# Side-chain replacements in a minibinder against a *Rhodosorus marinus* thioredoxin domain-containing protein

Target, the thioredoxin domain-containing protein (possibly one domain of it): MYSFVNGVGFESRRGGVAKRERRARFTVVEAVRSLKDADFEESVLKAEKPVLVDFYATWCGPCKLLSPLVDWAGREYKDSLEVYKVNIDEETEYVKMFNISALPHLVLFHNGKDKMHVTGLLKKGELAKQLEEHLQN

Starting binder: QENYKKYEEFLKEIDEEDKPFAEEFLNLLKEFKKTKMPIEDKYEYIAAFIETKFEDLDEEEKKKYEKMLKEIAKEMLQ

Backbone model:
């Protein structure tokens, strides 16, 4: 396991008169909220908008790869879609209810029903196409 | 190692407030390195990651940093 991040020096841009105070330019605006079993019914099943749920685990390498696309979808479709993520090691009730048996696993919910299931990795264009088909219909 | 040169250059370009992003990006690249998939597909995911992380950048700065981050990815994944 590489730990080069811990061994790579970070440098402050202190010095001279031109140092400026600035906010982080690469901060994450959390587009995707973590969801607990206790909140699933209200946030997902009773939601007025369609809801995309990313079922993941911290040990799942491919889940880490998919996460940026899920974040992107939350931003791109913010007016027509709600997006949440569920850690399957911490939250088990709805994982069992919707038969989440392989990771990563995306489910689109609308009107209390699971409209779409995708397992495994997919490309940005493929995710966009699938979402738009359901959001238009 | 040699495949970290552009990452180290990026670290010199960014402020302390952006170091957590740099760590997140490096960890993502390490995960891609372990993943068997075509390189062009890896770049598509990386582009999506980058697209979601620019809050206070104009289009010209975005292009600059996108190029830098993609070059880091190329160095580490090829």
């Amino acid at each position: 396991m590489y730990s080069f991040v811990n061994g790579v020096g970070f440098e402050s841009r202190r010095g001279g008169v031109a140092k400026r105070e600035r906010r982080a330019r690469f901060t994450v605006v959390e587009a995707v909220r973590s969801l607990k079993d206790a909140d699933f019914e209200e946030s997902v099943l009773k939601a007025e908008k369609p809801v995309l749920v990313d079922f993941y685990a911290t040990w799942c390498g491919p889940c880490k790869l998919l996460s940026p696309l899920v974040d992107w979808a939350g931003r791109e479709y913010k007016d027509s879609l709600e997006v949440y993520k569920v850690n399957i090691d911490e939250e088990t009730e709805y994982v069992k209810m919707f038969n989440i048996s392989a990771l990563p696993h995306l489910v689109l919910f609308h009107n209390g029903k699971d409209k779409m299931h995708v397992t495994g990795l997919l490309k940005k264009g493929e995710l966009a196409k699938q979402l738009e088909e359901h959001l238009q219909n | 190692q040699e495949n970290y040169k552009k990452y180290e250059e990026f670290l010199k370009e960014i402020d302390e407030e952006d170091k957590p992003f740099a760590e997140e990006f490096l960890n993502l690249l390490k995960e891609f390195k372990k993943t068997k998939m075509p390189i062009e597909d890896k770049y598509e995911y990386i582009a999506a990651f980058i697209e979601t992380k620019f809050e206070d950048l104009d289009e010209e700065e975005k292009k600059k940093y996108e190029k830098m981050l993609k070059e880091i990815a190329k160095e580490m994944l090829q």

All structures and outcomes described here were computed, and none was measured experimentally.

## A48V

Introduced into the binder's third helix, A48V improved the predicted affinity. Alanine had touched only target L69, whereas valine also reached P68 and K124. Binder Y45 lost contact with L69, but the branched side chain probably filled this largely nonpolar spot better. The variant became the parent sequence, the basis for subsequent replacements.

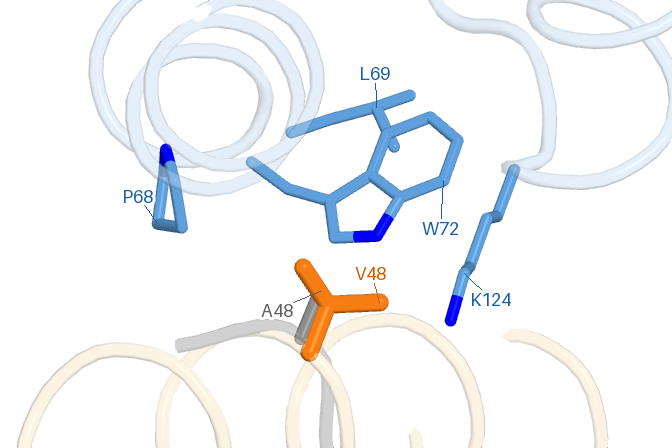
A48V beside target P68, L69, W72 and K124, with the old side chain gray, the new one orange and target residues blue. These views use one predicted model apiece and draw its polar contacts as dashes; the text counts only contacts that most of the models share.

## F49E

The model estimated that F49E, one position along, diminished binding. Glutamate still met target P68, and binder E55 gained a backbone hydrogen bond with target R25. A carboxylate is a poor partner for a proline ring, however, and probably could not replace phenylalanine's nonpolar face. The parent sequence was kept.

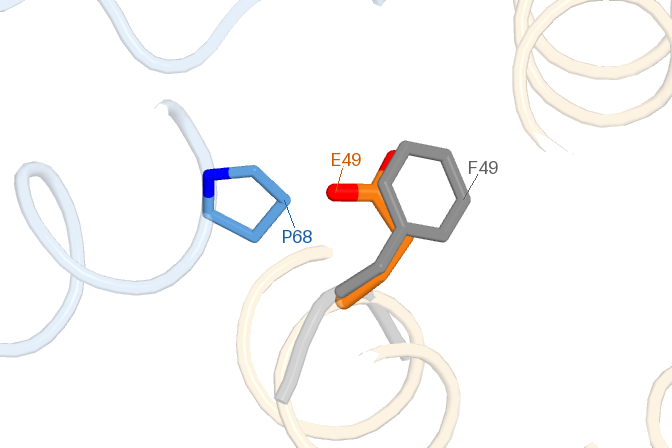
F49E beside target P68.

## E44A

For E44A, also in helix 3, the computed verdict was a weaker binder. Glutamate had rested against target K123, while alanine made no steady contact. The loss of both reach and negative charge near a lysine may explain the result, and E44 stayed.

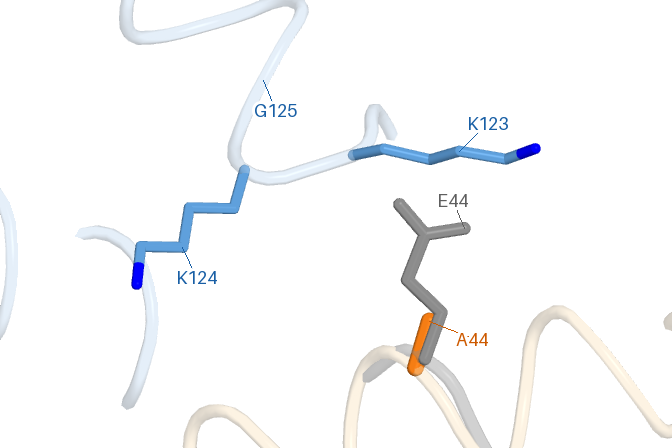
E44A with target K123, K124 and G125.

## D41I

When modeled, D41I appeared to impair binding severely, and it was dropped. The aspartate, in helix 3, had formed a salt bridge with target K123; isoleucine could only lie against that lysine. The binder shifted, gaining a salt bridge from its E31 to target K64 but losing contacts with target R25 and P68. I inferred that the original ion pair helped hold it in register.

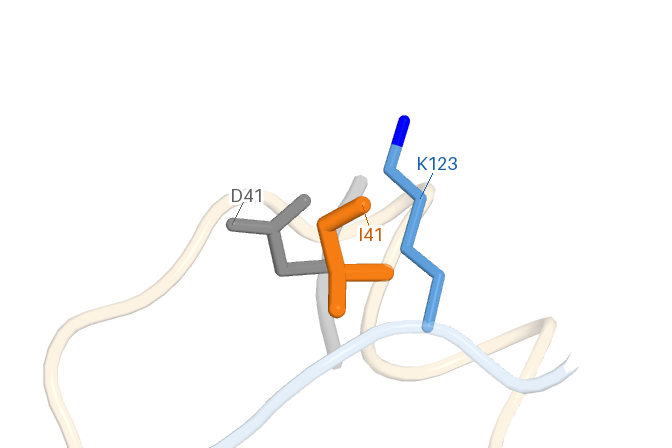
D41I near target K123, with the old binder superimposed on the new pose.

## E55Q

With E55Q, in the loop after helix 3, predicted affinity was essentially conserved. The salt bridge to target R75 gave way to a hydrogen bond and side-chain contact, while binder T52 lost its backbone hydrogen bond to that arginine. A neutral polar partner seemed adequate here, but the parent sequence remained.

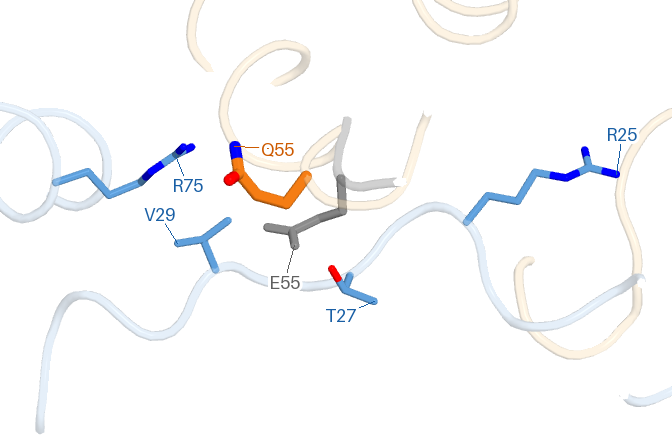
E55Q with target R25, T27, V29 and R75.

## D15A

The model estimated that D15A, in the loop after helix 1, reduced binding, so it was not kept. Neither side chain touched the target steadily. Nearby, binder D18 lost its contacts with target A24 and R25, including a hydrogen bond, although new contacts formed with target K124 and L65. Any effect was probably indirect, perhaps through the loop's shape or charge.

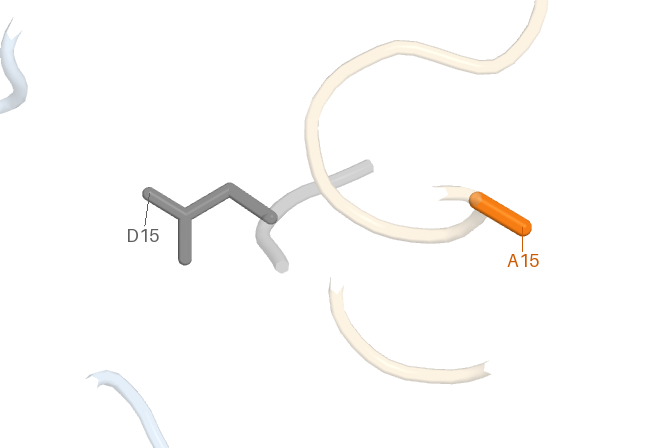
D15A with the old binder superimposed on the new pose and no target residue close enough to draw.

## T52V

The prediction for T52V, in helix 3, was an improved binder. Threonine had touched target W72 and made a backbone hydrogen bond to R75. Valine gave up that bond but contacted P68, D71 and W72, and binder I14 came against target F26. The side chains are similar in shape, so exchanging a hydroxyl for a methyl probably suited the proline and tryptophan rings. A48V/T52V became the parent sequence.

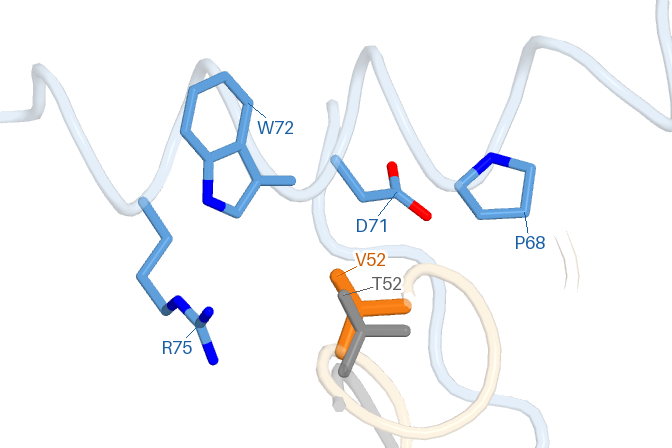
T52V among target P68, D71, W72 and R75.

## F54I

In the model, F54I at the end of helix 3 left binding about the same. Isoleucine retained the contact with target F26, suggesting that an aromatic ring was not essential. Elsewhere, new polar links to target T27 and K123 came with lost contacts, including those to L65 and P68. The replacement was not adopted.

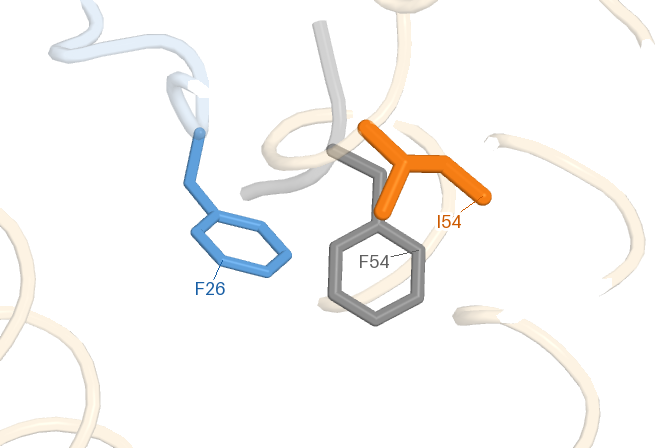
F54I beside target F26.

## E51K/L57Q

Introduced together, E51K and L57Q compromised the predicted affinity and were discarded. In binder helix 3, E51 had formed salt bridges with target R75 and K124; lysine made no steady contact and may have been repelled. In the following loop, leucine had covered target A24, R25 and F26, whereas glutamine met only R25. Charge reversal seemed the likelier cause, but neither replacement was tested alone.

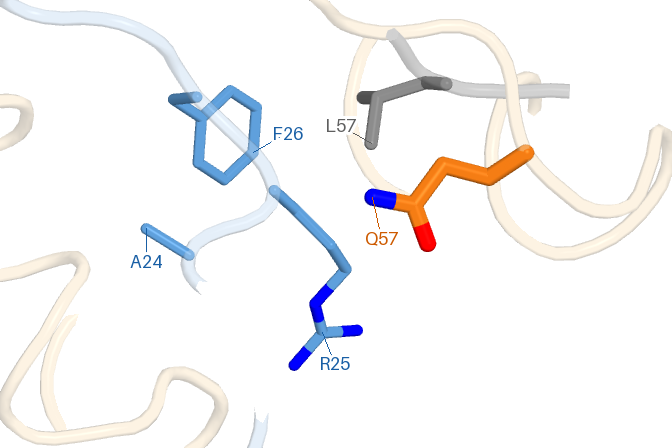
L57Q, from the E51K/L57Q variant, with target A24, R25 and F26.

## E24Y

The model estimated that E24Y, in helix 2, made little difference to binding. Glutamate had only grazed target V28, and tyrosine made fuller contact. Binder E55 also settled against target R75, while binder L57 left R25. Covering V28 brought no evident net gain, and the parent sequence stood.

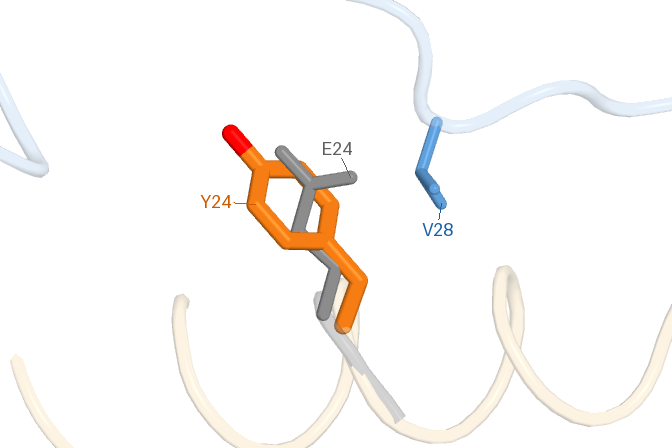
E24Y beside target V28.

## L28E

For L28E, further along helix 2, the computed verdict was a greatly impaired binder. Leucine had sat against target L65, but glutamate only brushed K64, L65 and P68. A charge on this nonpolar patch was probably costly, despite the nearby lysine and a new hydrogen bond from binder E51 to target W72. Leucine was retained.

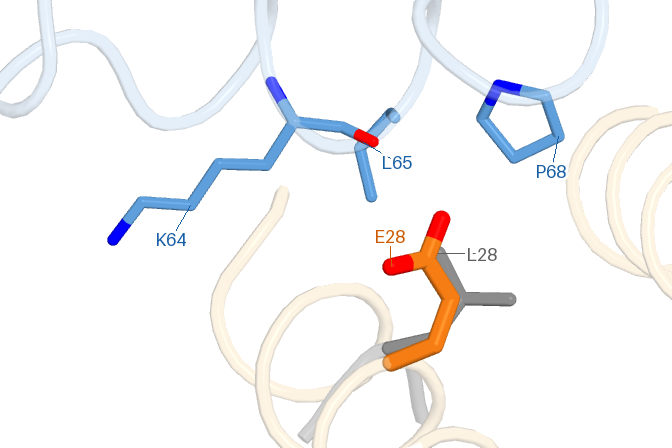
L28E with target K64, L65 and P68.

## F10Q

Modeled in helix 1, F10Q appeared to weaken binding and was set aside. Phenylalanine had contacted target F26; glutamine met target V5 instead, as the binder shifted. Binder I14 and Y65 also lost F26, suggesting that F10 helped organize a hydrophobic cluster around that ring.

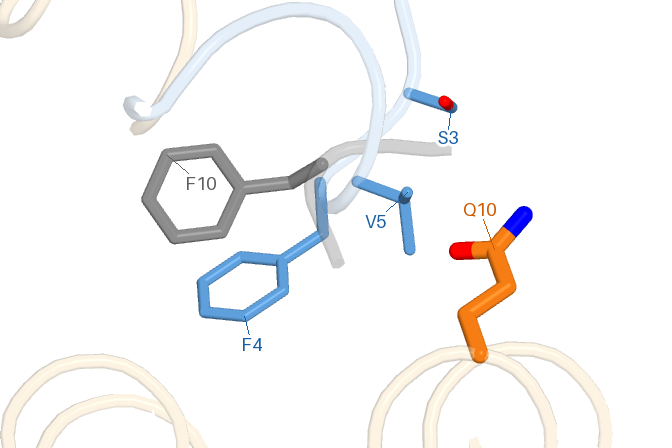
F10Q near target S3, F4 and V5, with the old binder superimposed on the new pose.

## L57F

With L57F in the loop after helix 3, predicted affinity scarcely changed. Phenylalanine kept leucine's contacts with target R25 and F26 but not A24. The site seemed to accept a larger hydrophobic group without rewarding it, and the parent sequence was unchanged.

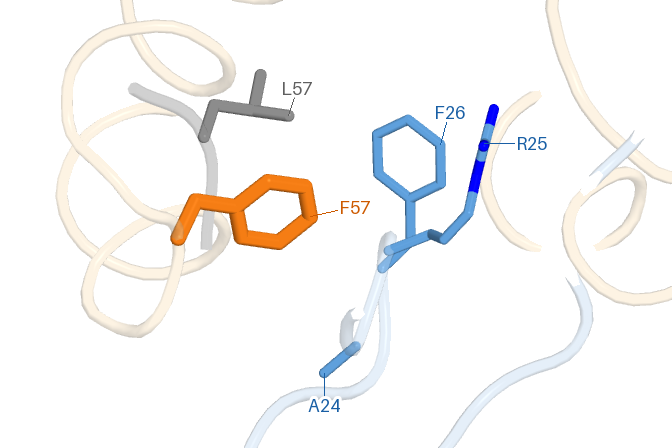
L57F with target A24, R25 and F26.

## E17Y

The model estimated that E17Y, early in helix 2, diminished binding, and it was not carried forward. Neither residue had a steady target contact. Binder F10 lost target F26 while binder Y45 gained target L65, but the contacts offered no direct explanation.

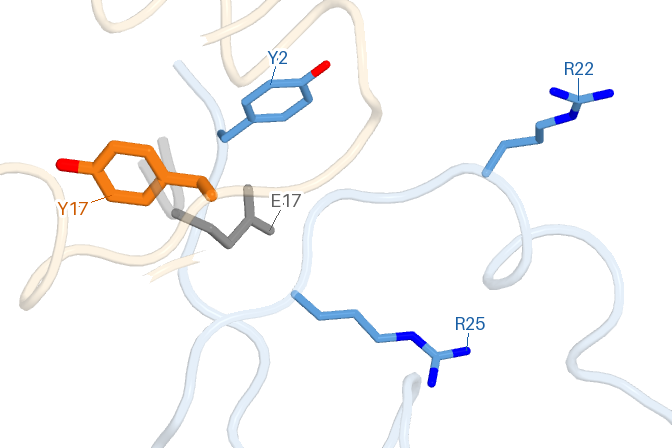
E17Y with target Y2, R22 and R25.

## F54I/L57V

The prediction for F54I/L57V was a roughly equivalent binder. Isoleucine again kept target F26, while the shorter valine lost all of leucine's steady contacts with A24, R25 and F26. Binder I14 also left F26. New backbone hydrogen bonds, from binder K53 to target T27 and binder E55 to target R25, may have compensated. The pair was not adopted.

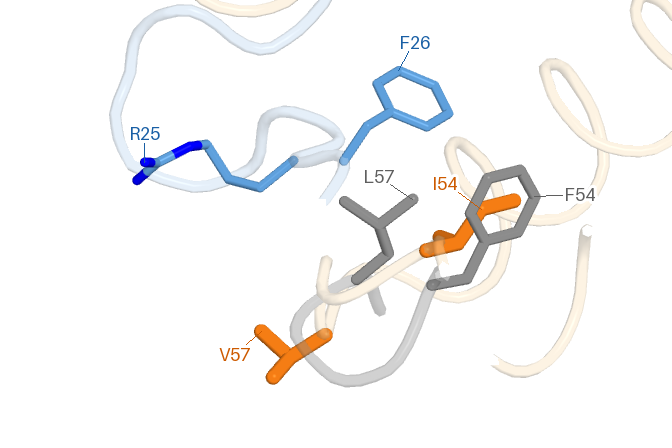
F54I/L57V near target R25 and F26, with the old binder superimposed on the new pose.

## D41W

When modeled, D41W appeared to impair binding. Tryptophan spread from helix 3 across target L121, L122 and K123, and further contacts formed with target L65, L66 and L121. As with isoleucine, though, the salt bridge to K123 was gone. Extra nonpolar surface apparently could not replace it, and aspartate stayed.

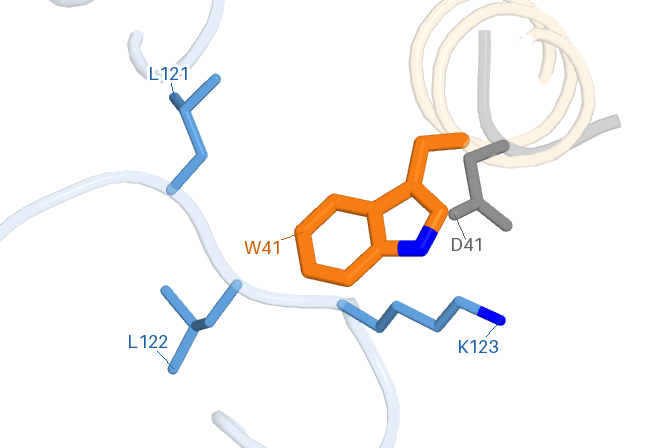
D41W against target L121, L122 and K123.

## E31Q/F32L

Introduced together into helix 2, E31Q and F32L improved the predicted affinity. Glutamine kept glutamate's contacts with target G61 and L65 and added P62, while leucine took over phenylalanine's contact with L65. Binder Y45 also reached L65 and binder K53 formed a backbone hydrogen bond with target T27, although binder I14 left target F26. Losing a charge and trimming a ring may have eased the fit, but their contributions could not be separated. Both entered the parent sequence.

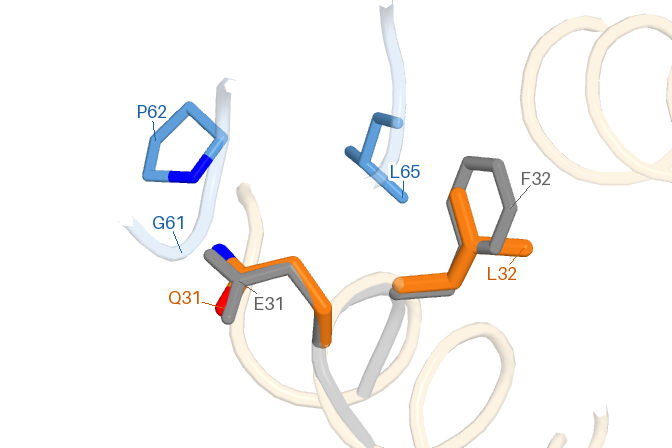
E31Q/F32L near target G61, P62 and L65, with the old binder superimposed on the new pose.

## L28F

The model estimated that L28F left binding about level. Phenylalanine extended helix 2's contact at this position from target L65 to K64 and P68. Among changes elsewhere, binder T35 lost L65 and binder E55 lost its salt bridge to target R75. Alongside L28E, this suggested that nonpolar character mattered more than added size. The parent sequence was kept.

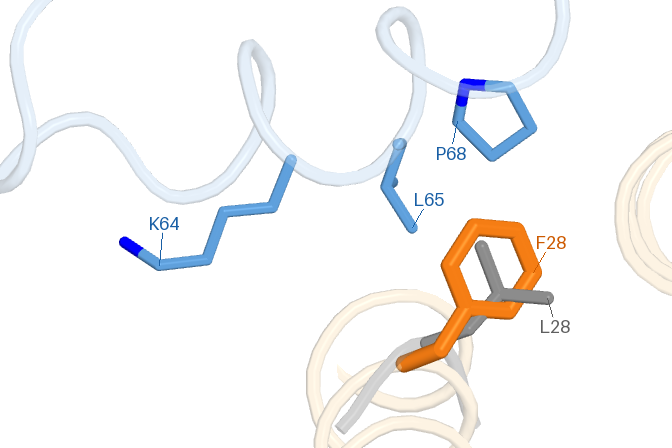
L28F against target K64, L65 and P68.

## E31Q/F32L/A48V/T52V

The best design overall carried these four replacements. It was predicted to bind far better than the starting binder, with a confidently modeled interface.

Final binder: QENYKKYEEFLKEIDEEDKPFAEEFLNLLKQLKKTKMPIEDKYEYIAVFIEVKFEDLDEEEKKKYEKMLKEIAKEMLQ

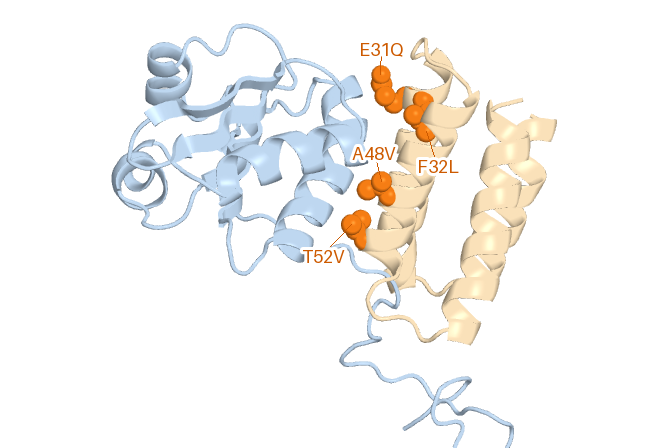
The final complex, with the target pale blue, the binder pale orange and side chains that differ from the start as orange spheres.

## What the predictions favored against this target

The predictions favored nonpolar coverage of the target's helical patch at L65, P68, L69 and W72. Valines at binder positions 48 and 52 each helped, position 28 took leucine or phenylalanine, and glutamate was unfavorable at both 28 and 49. Q31 and L32 helped as a pair. A second hydrophobic cluster, binder F10, F21, F54, L57 and Y65, surrounded target F26. There, glutamine at position 10 was unfavorable, whereas 54 and 57 tolerated other hydrophobic residues.

The target's basic residues favored acidic partners, most clearly binder D41 with target K123. Keeping E44 was also favored, as probably was E51 opposite target K124, while position 55 accepted glutamine beside target R75. Binder D15 and E17 were worth preserving too: neither had a steady contact when replaced, but both met target R22 in the final model. Above all, the predictions argued against putting charge on the nonpolar patch or trading the D41 salt bridge for hydrophobic bulk.